Mutations in a nanobody against a DUF6148 family protein

The target is a DUF6148 family protein from Arcobacteraceae: MAAWTLAEAKDFLKIWLDCEKSIAQNQAYEINGKSFTKANAAHIRKQVDFWKTEVERLEESQRTGKPSRRGPVMKRVRFLND

The starting binder is a nanobody, numbered sequentially along its chain: QVQLQESGGGLVQPGGSLRLSCAASGSIIFIINMGWYRQAPGKQREQVATIFSIGTIKYADSVKGRFTISRDNAKNTVYLQMNSLKPEDTAVYYCNADFGTDDEPGGESWGQGTQVTVSS

Folding the sequences together gives this model.
Amino acid sequence: MAAWTLAEAKDFLKIWLDCEKSIAQNQAYEINGKSFTKANAAHIRKQVDFWKTEVERLEESQRTGKPSRRGPVMKRVRFLND
Amino acid sequence: QVQLQESGGGLVQPGGSLRLSCAASGSIIFIINMGWYRQAPGKQREQVATIFSIGTIKYADSVKGRFTISRDNAKNTVYLQMNSLKPEDTAVYYCNADFGTDDEPGGESWGQGTQVTVSS
Repeated sequence: MAAWTLAEAKDFLKIWLDCEKSIAQNQAYEINGKSFTKANAAHIRKQVDFWKTEVERLEESQRTGKPSRRGPVMKRVRFLND
Repeated sequence: QVQLQESGGGLVQPGGSLRLSCAASGSIIFIINMGWYRQAPGKQREQVATIFSIGTIKYADSVKGRFTISRDNAKNTVYLQMNSLKPEDTAVYYCNADFGTDDEPGGESWGQGTQVTVSS
């Protein structure tokens, strides 16, 4: 069972997309007291990619009625790769 | 590759406490989230506690007020302080992390699990 809902995943995605937009404009972006700048571009991109994939997975789960599954590596064979 | 090493499980009486640790090692650039799941015999694996990179924490309703997750970012380690333990907390506890690396797409890692048994 997922540790987060679709709504929460969308909230995280929005935060990281706003961060990516700010650093693209050479601005710093602060999240919970930690400052992110262009030097953090790789980290920010990975966060965006992760949450985008999570939103897509959860939207598919909602559409198909199938539970979203996370577990040991062998269980990945039973779901489409993300 | 990222490896997760759990420790701290064991046998404890109802009302007792245990502290689990999970250390991440390997080719880690950053952690997206880390947390704990548990699975009791005959039941589905359930989320227990998750801490996200931005500091947000989420607990299962059944453990709120009794369990506390914390993180040592310098060590890529999370801890689960389990207080006021009940027989229904008996399960294998798994550490889980989502991470990113410079050289590979991000991935998910699971620990081997550590048994927690709460019994008289």

All structures and binding outcomes here are computed predictions, and none has been measured.

1. Following the binder mutations F30Y, D98Q and G100L, predicted affinity increases over the starting design. In CDR3, G100 has no stable contact, whereas L100 lies against the target's helical K46, Q47 and F50. Q98 gives up the aspartate's contact with target F50 and its salt bridge to R70, meeting W4 instead. In CDR1, Y30 rests on target H43 and K46, as F30 did. The binder shifts, gaining a backbone hydrogen bond to target N32 and losing some packing elsewhere. Leucine plausibly helps by covering an aromatic ring and the nonpolar stem of a lysine, but its contribution is not isolated. All three mutations are carried forward.

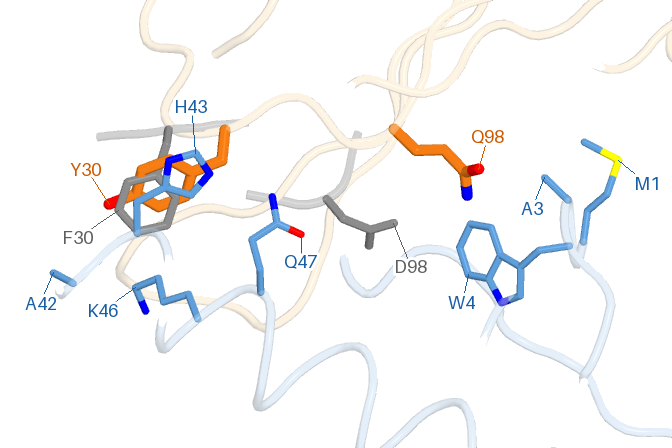
F30Y and D98Q near target W4, H43 and K46, with old side chains gray, new ones orange and target residues blue. These views use one predicted model apiece and draw its polar contacts as dashes; the text counts only contacts that most of the models share.

2. With D102W, the predicted interaction is severely undermined relative to the best design so far. D102 in CDR3 forms a backbone hydrogen bond with target K46, while the variant cannot be placed reliably on the target. Tryptophan has the same backbone atoms, so its bulk or the lost charge may unsettle the loop. D102 stays.

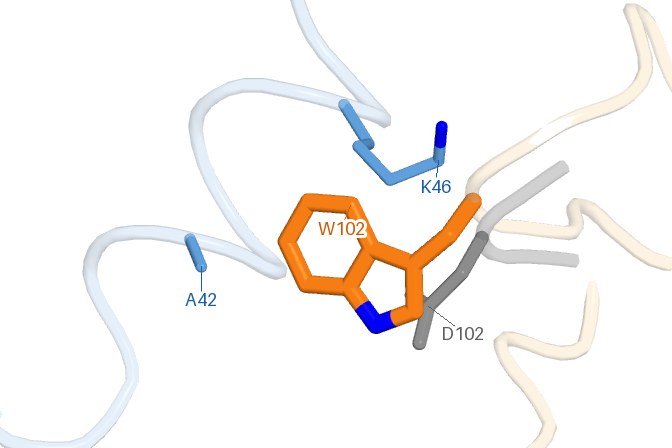
D102W beside target A42 and K46.

3. For the variant with Y30F, K58R and D102E, the computed verdict is strongly detrimental, and it is dropped. Beforehand, Y30 meets target H43 and K46, D102 bonds to K46, and K58 in CDR2 both pairs with target E8 and hydrogen-bonds to the backbone of A3. Afterwards, no dependable arrangement emerges. Arginine and glutamate preserve charge but reach farther, so geometry may matter, although removing the tyrosine hydroxyl could also contribute.

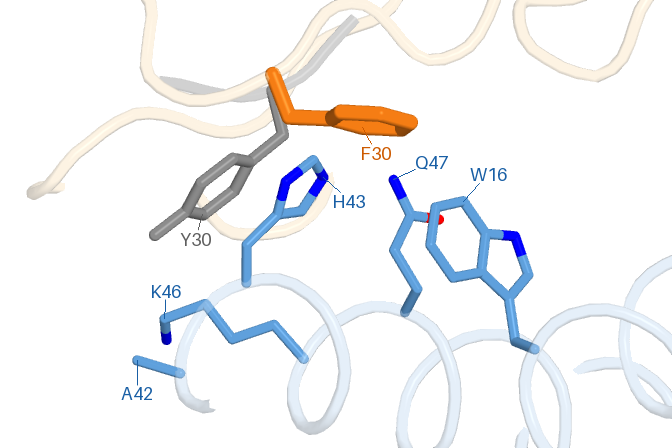
Y30F near target H43 and K46, with the variant laid onto the earlier design's pose.

4. After Y30F, K58D and G106N, predicted affinity falls far below that of the best design so far. The binder's placement becomes uncertain. Aspartate at 58 would put a negative charge where lysine pairs with target E8, making repulsion a reasonable suspect. However, Y30 also loses its hydroxyl, and G106, which only grazes target M74, gives way to a less flexible residue. None of the mutations is kept.

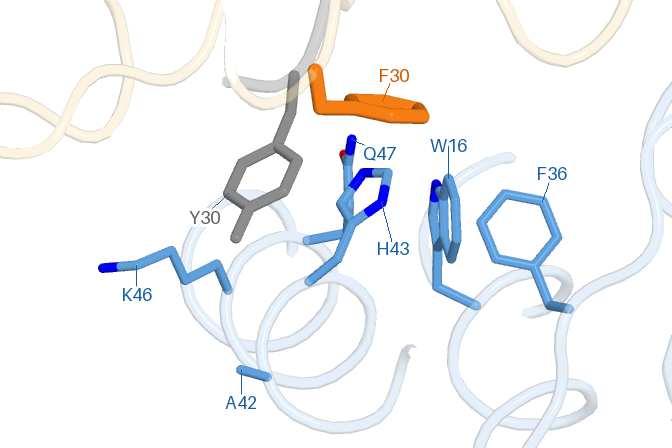
Y30F with target H43, K46 and Q47, the variant superimposed on the earlier design's pose.

5. Owing to Y30H, the modelled interaction is greatly weakened. Tyrosine lies against target H43 and K46, whereas the histidine variant yields no credible complex. A smaller, more polar ring may cover these side chains less well than tyrosine or the original phenylalanine. Y30 is retained.

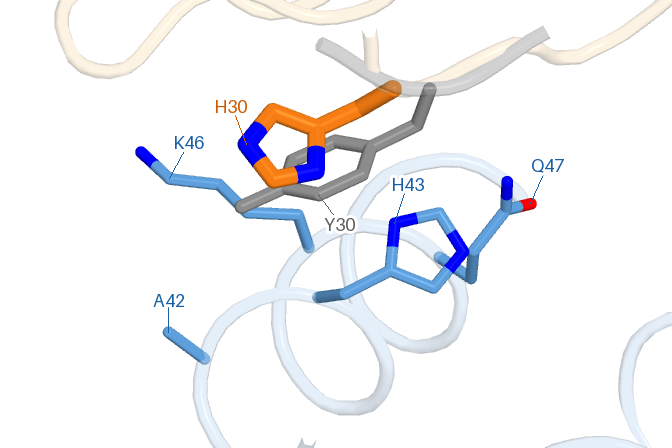
Y30H beside target A42, H43, K46 and Q47.

6. The combination of D102E, G106Y and S109F is predicted to be highly detrimental and is set aside. In the unchanged CDR3, D102 bonds to target K46, G106 brushes M74 and S109 rests on F79. The variant has no trustworthy placement, so its contacts cannot show whether the added rings or the longer acid are responsible.

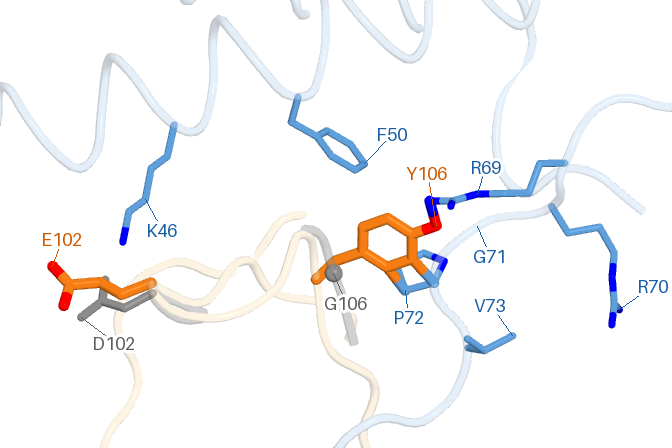
G106Y and D102E with target K46, F50 and R69 to V73.

7. Following T101K, predicted affinity rises above that of the best design so far. Lysine keeps the backbone hydrogen bond that threonine makes with target K46, and the gains appear elsewhere as the binder shifts. Framework Y37 now hydrogen-bonds to the backbone of target M1 and A2, and binder E108 settles against M1. The benefit therefore seems indirect, perhaps arising from how CDR3 sits. T101K is carried forward.

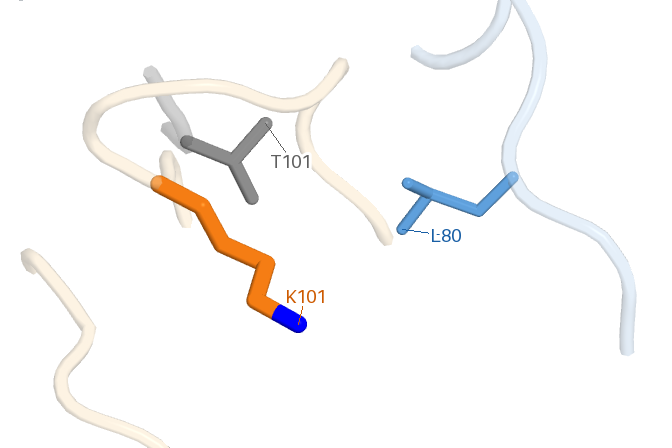
T101K shown with target L80.

8. As a result of E108L, the predicted interaction is badly undermined. E108 lies against target M1, but with leucine no reliable binding mode is found. Leucine would ordinarily suit a methionine neighbour, which suggests that the glutamate's charge or polarity matters beyond this contact. E108 remains.

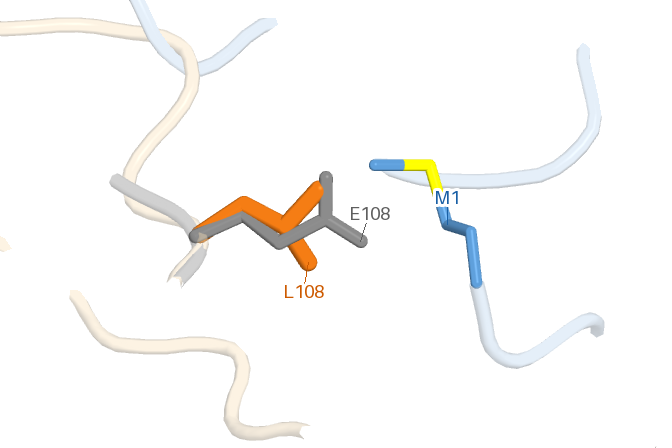
E108L near target M1, with the variant overlaid on the earlier design's pose.

9. On I54L, T56R and D102R together, the computed verdict is strongly unfavourable. I54 in CDR2 sits in a hydrophobic patch of target F12, I15, W16 and I31, and binder T56 also touches F12. D102 by now only skims target A42 and K46. The variant cannot be positioned with confidence and is discarded. A long, charged arginine may fit poorly beside F12, though altered branching at 54 or charge reversal at 102 could equally be responsible.

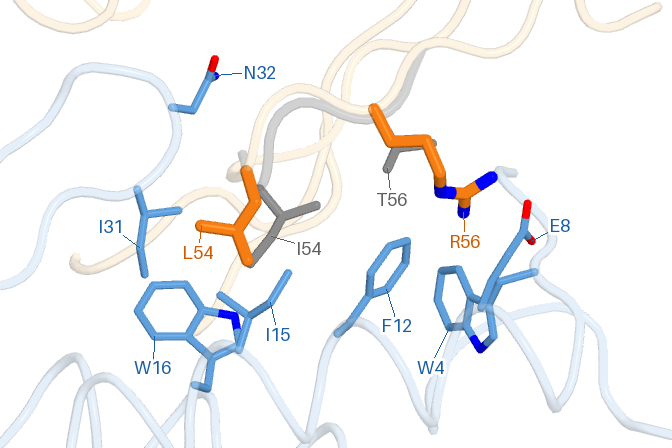
I54L and T56R near target F12, I15, W16 and I31, with the variant laid onto the earlier design's pose.

10. With P105D, predicted affinity decreases relative to the best design so far. Proline lightly touches target M74 and K75, while aspartate only grazes K75 and forms no salt bridge. The binder shifts, and its Y37 loses hold of target M1 and A2. Proline's rigidity may support a CDR3 shape that allows those contacts. P105 is kept.

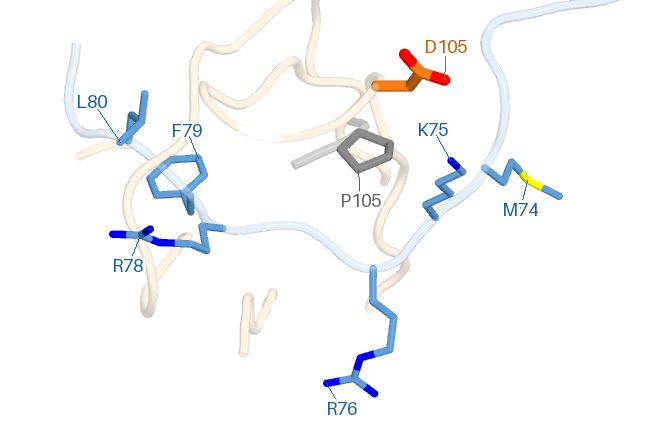
P105D beside target M74, K75 and R76.

11. Because of Q98Y, L100W and G106V, the modelled interaction is much weaker, despite new contacts. Position 98 moves from target M74 to A3 and W4, and position 106 from the edge of M74 and K75 onto F50. W100 keeps leucine's partners, adding target H43 and a hydrogen bond to target Q47. As the binder shifts, however, its I32 trades target F50 for W4 and F12, its Y30 leaves H43, and its Y37 loses the bond to M1. The larger side chains seem to gain their contacts at the expense of existing ones, and they are not adopted.

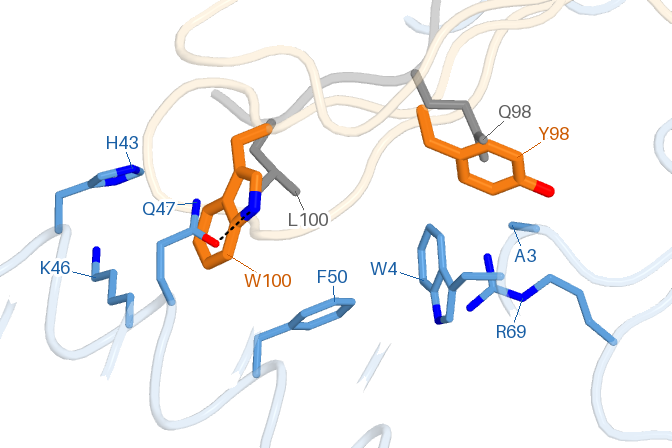
L100W and Q98Y among target A3, W4, H43, K46, Q47 and F50.

12. The variant with Y30F, Q98E and L100S is computed to be markedly detrimental and is rejected. Y30 previously meets target H43, Q98 meets M74, and L100 covers the target's K46, Q47 and F50, but the new contacts cannot be assigned reliably. Small, polar serine would probably leave F50 less covered, although this round cannot separate the three effects.

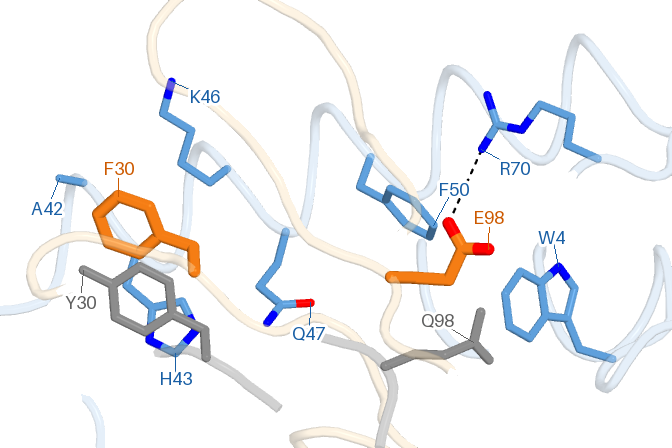
Q98E and Y30F with target W4, H43, K46 and F50.

13. Following T56V, K58N and P105M, predicted affinity drops sharply from the best design so far, which stays unchanged. No convincing complex remains. Valine could in principle keep threonine's contact with target F12, but neutral asparagine cannot reproduce lysine's salt bridge to target E8. Methionine also removes the proline constraint near target M74 and K75. Either loss might account for the result.

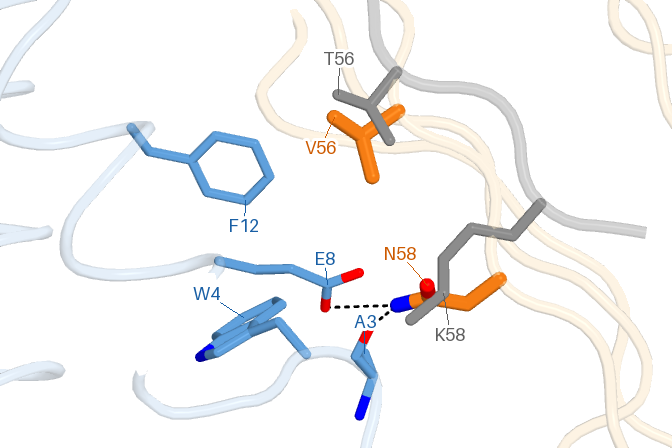
K58N and T56V near target A3, W4, E8 and F12.

14. With F52H, L100I and G107N, the predicted interaction is heavily undermined, and the variant is abandoned. Binder F52 lies against target W4 and F12, L100 against the helix bearing F50, and G107 just reaches target M74. The mutated binder has no well-defined position. Polar histidine may be a poor partner for the aromatic patch, but the two CDR3 mutations could also distort their loop.

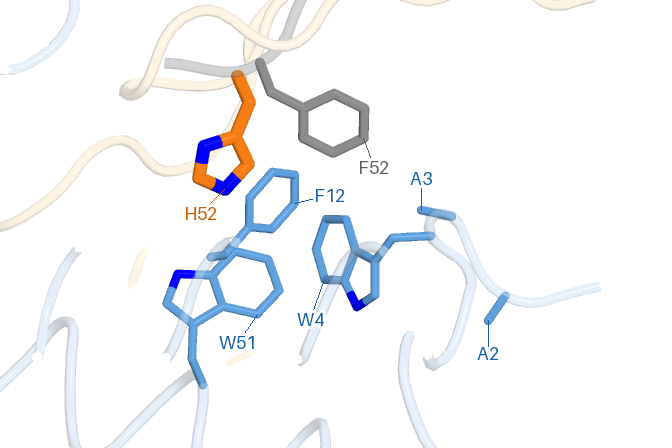
F52H beside target W4, F12 and W51.

15. For G107I, the computed verdict is detrimental. Glycine grazes target M74, and isoleucine adds only a light touch on K75. Binder E104 gains a salt bridge to target K75, but binder Y37 loses its contacts with M1 and A2. As in round 10, a change in this part of CDR3 appears to cost contacts elsewhere. G107 stays.

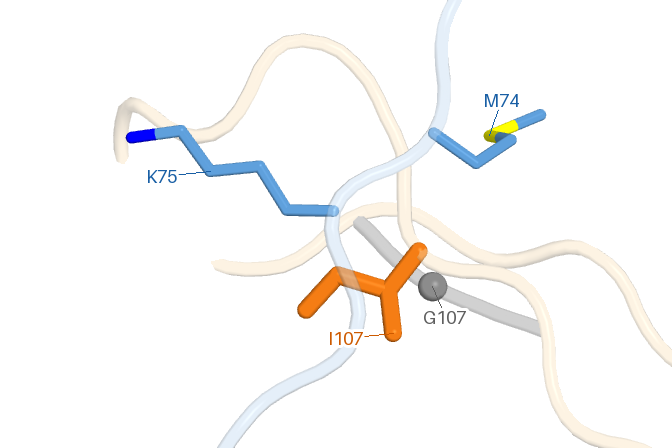
G107I next to target M74 and K75.

16. Following I54V, predicted affinity increases over the best design so far. Valine is one carbon smaller yet still contacts target F12, I15, W16 and I31. The binder shifts, and its F52 gains contact with target W51. The shorter branched side chain may let CDR2 settle more closely on the hydrophobic patch. I54V is carried forward.

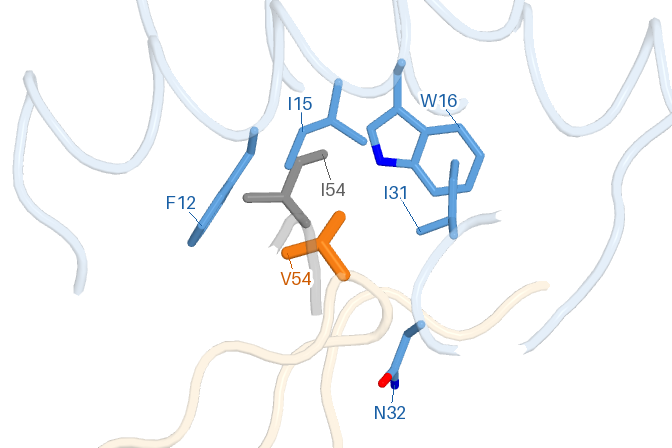
I54V among target F12, I15, W16 and I31.

The best design overall carries F30Y, I54V, D98Q, G100L and T101K: QVQLQESGGGLVQPGGSLRLSCAASGSIIYIINMGWYRQAPGKQREQVATIFSVGTIKYADSVKGRFTISRDNAKNTVYLQMNSLKPEDTAVYYCNAQFLKDDEPGGESWGQGTQVTVSS

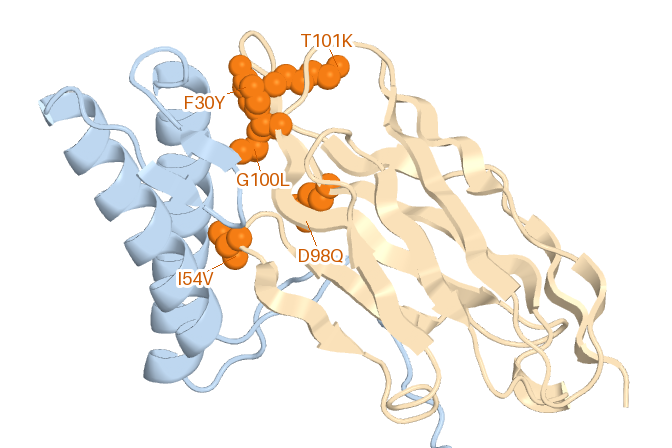
The whole final complex, with the target pale blue, the binder pale orange and side chains that differ from the start as orange spheres.

This design is predicted to bind far better than the start, with moderate confidence in its interface. The predictions favor nonpolar side chains on the target's aromatic surfaces: binder F52 against W4, F12 and W51, compact V54 in the patch around W16, I32 against F50 and W51, and L100 beside F50. Around them, they favor tyrosine at 30 on target H43, lysine at 58 paired with target E8, lysine at 101, and Y37 bonded to the target's N-terminal backbone. The preferences at 52, 58 and 100 rest on contacts and combined mutations, and those at 32 and 37 on contacts alone.

The predictions disfavor histidine at binder position 30, tryptophan at 102, aspartate at 105, isoleucine at 107 and leucine at 108. More broadly, they argue against CDR3 changes that gain local contacts while pulling Y37 away from the target.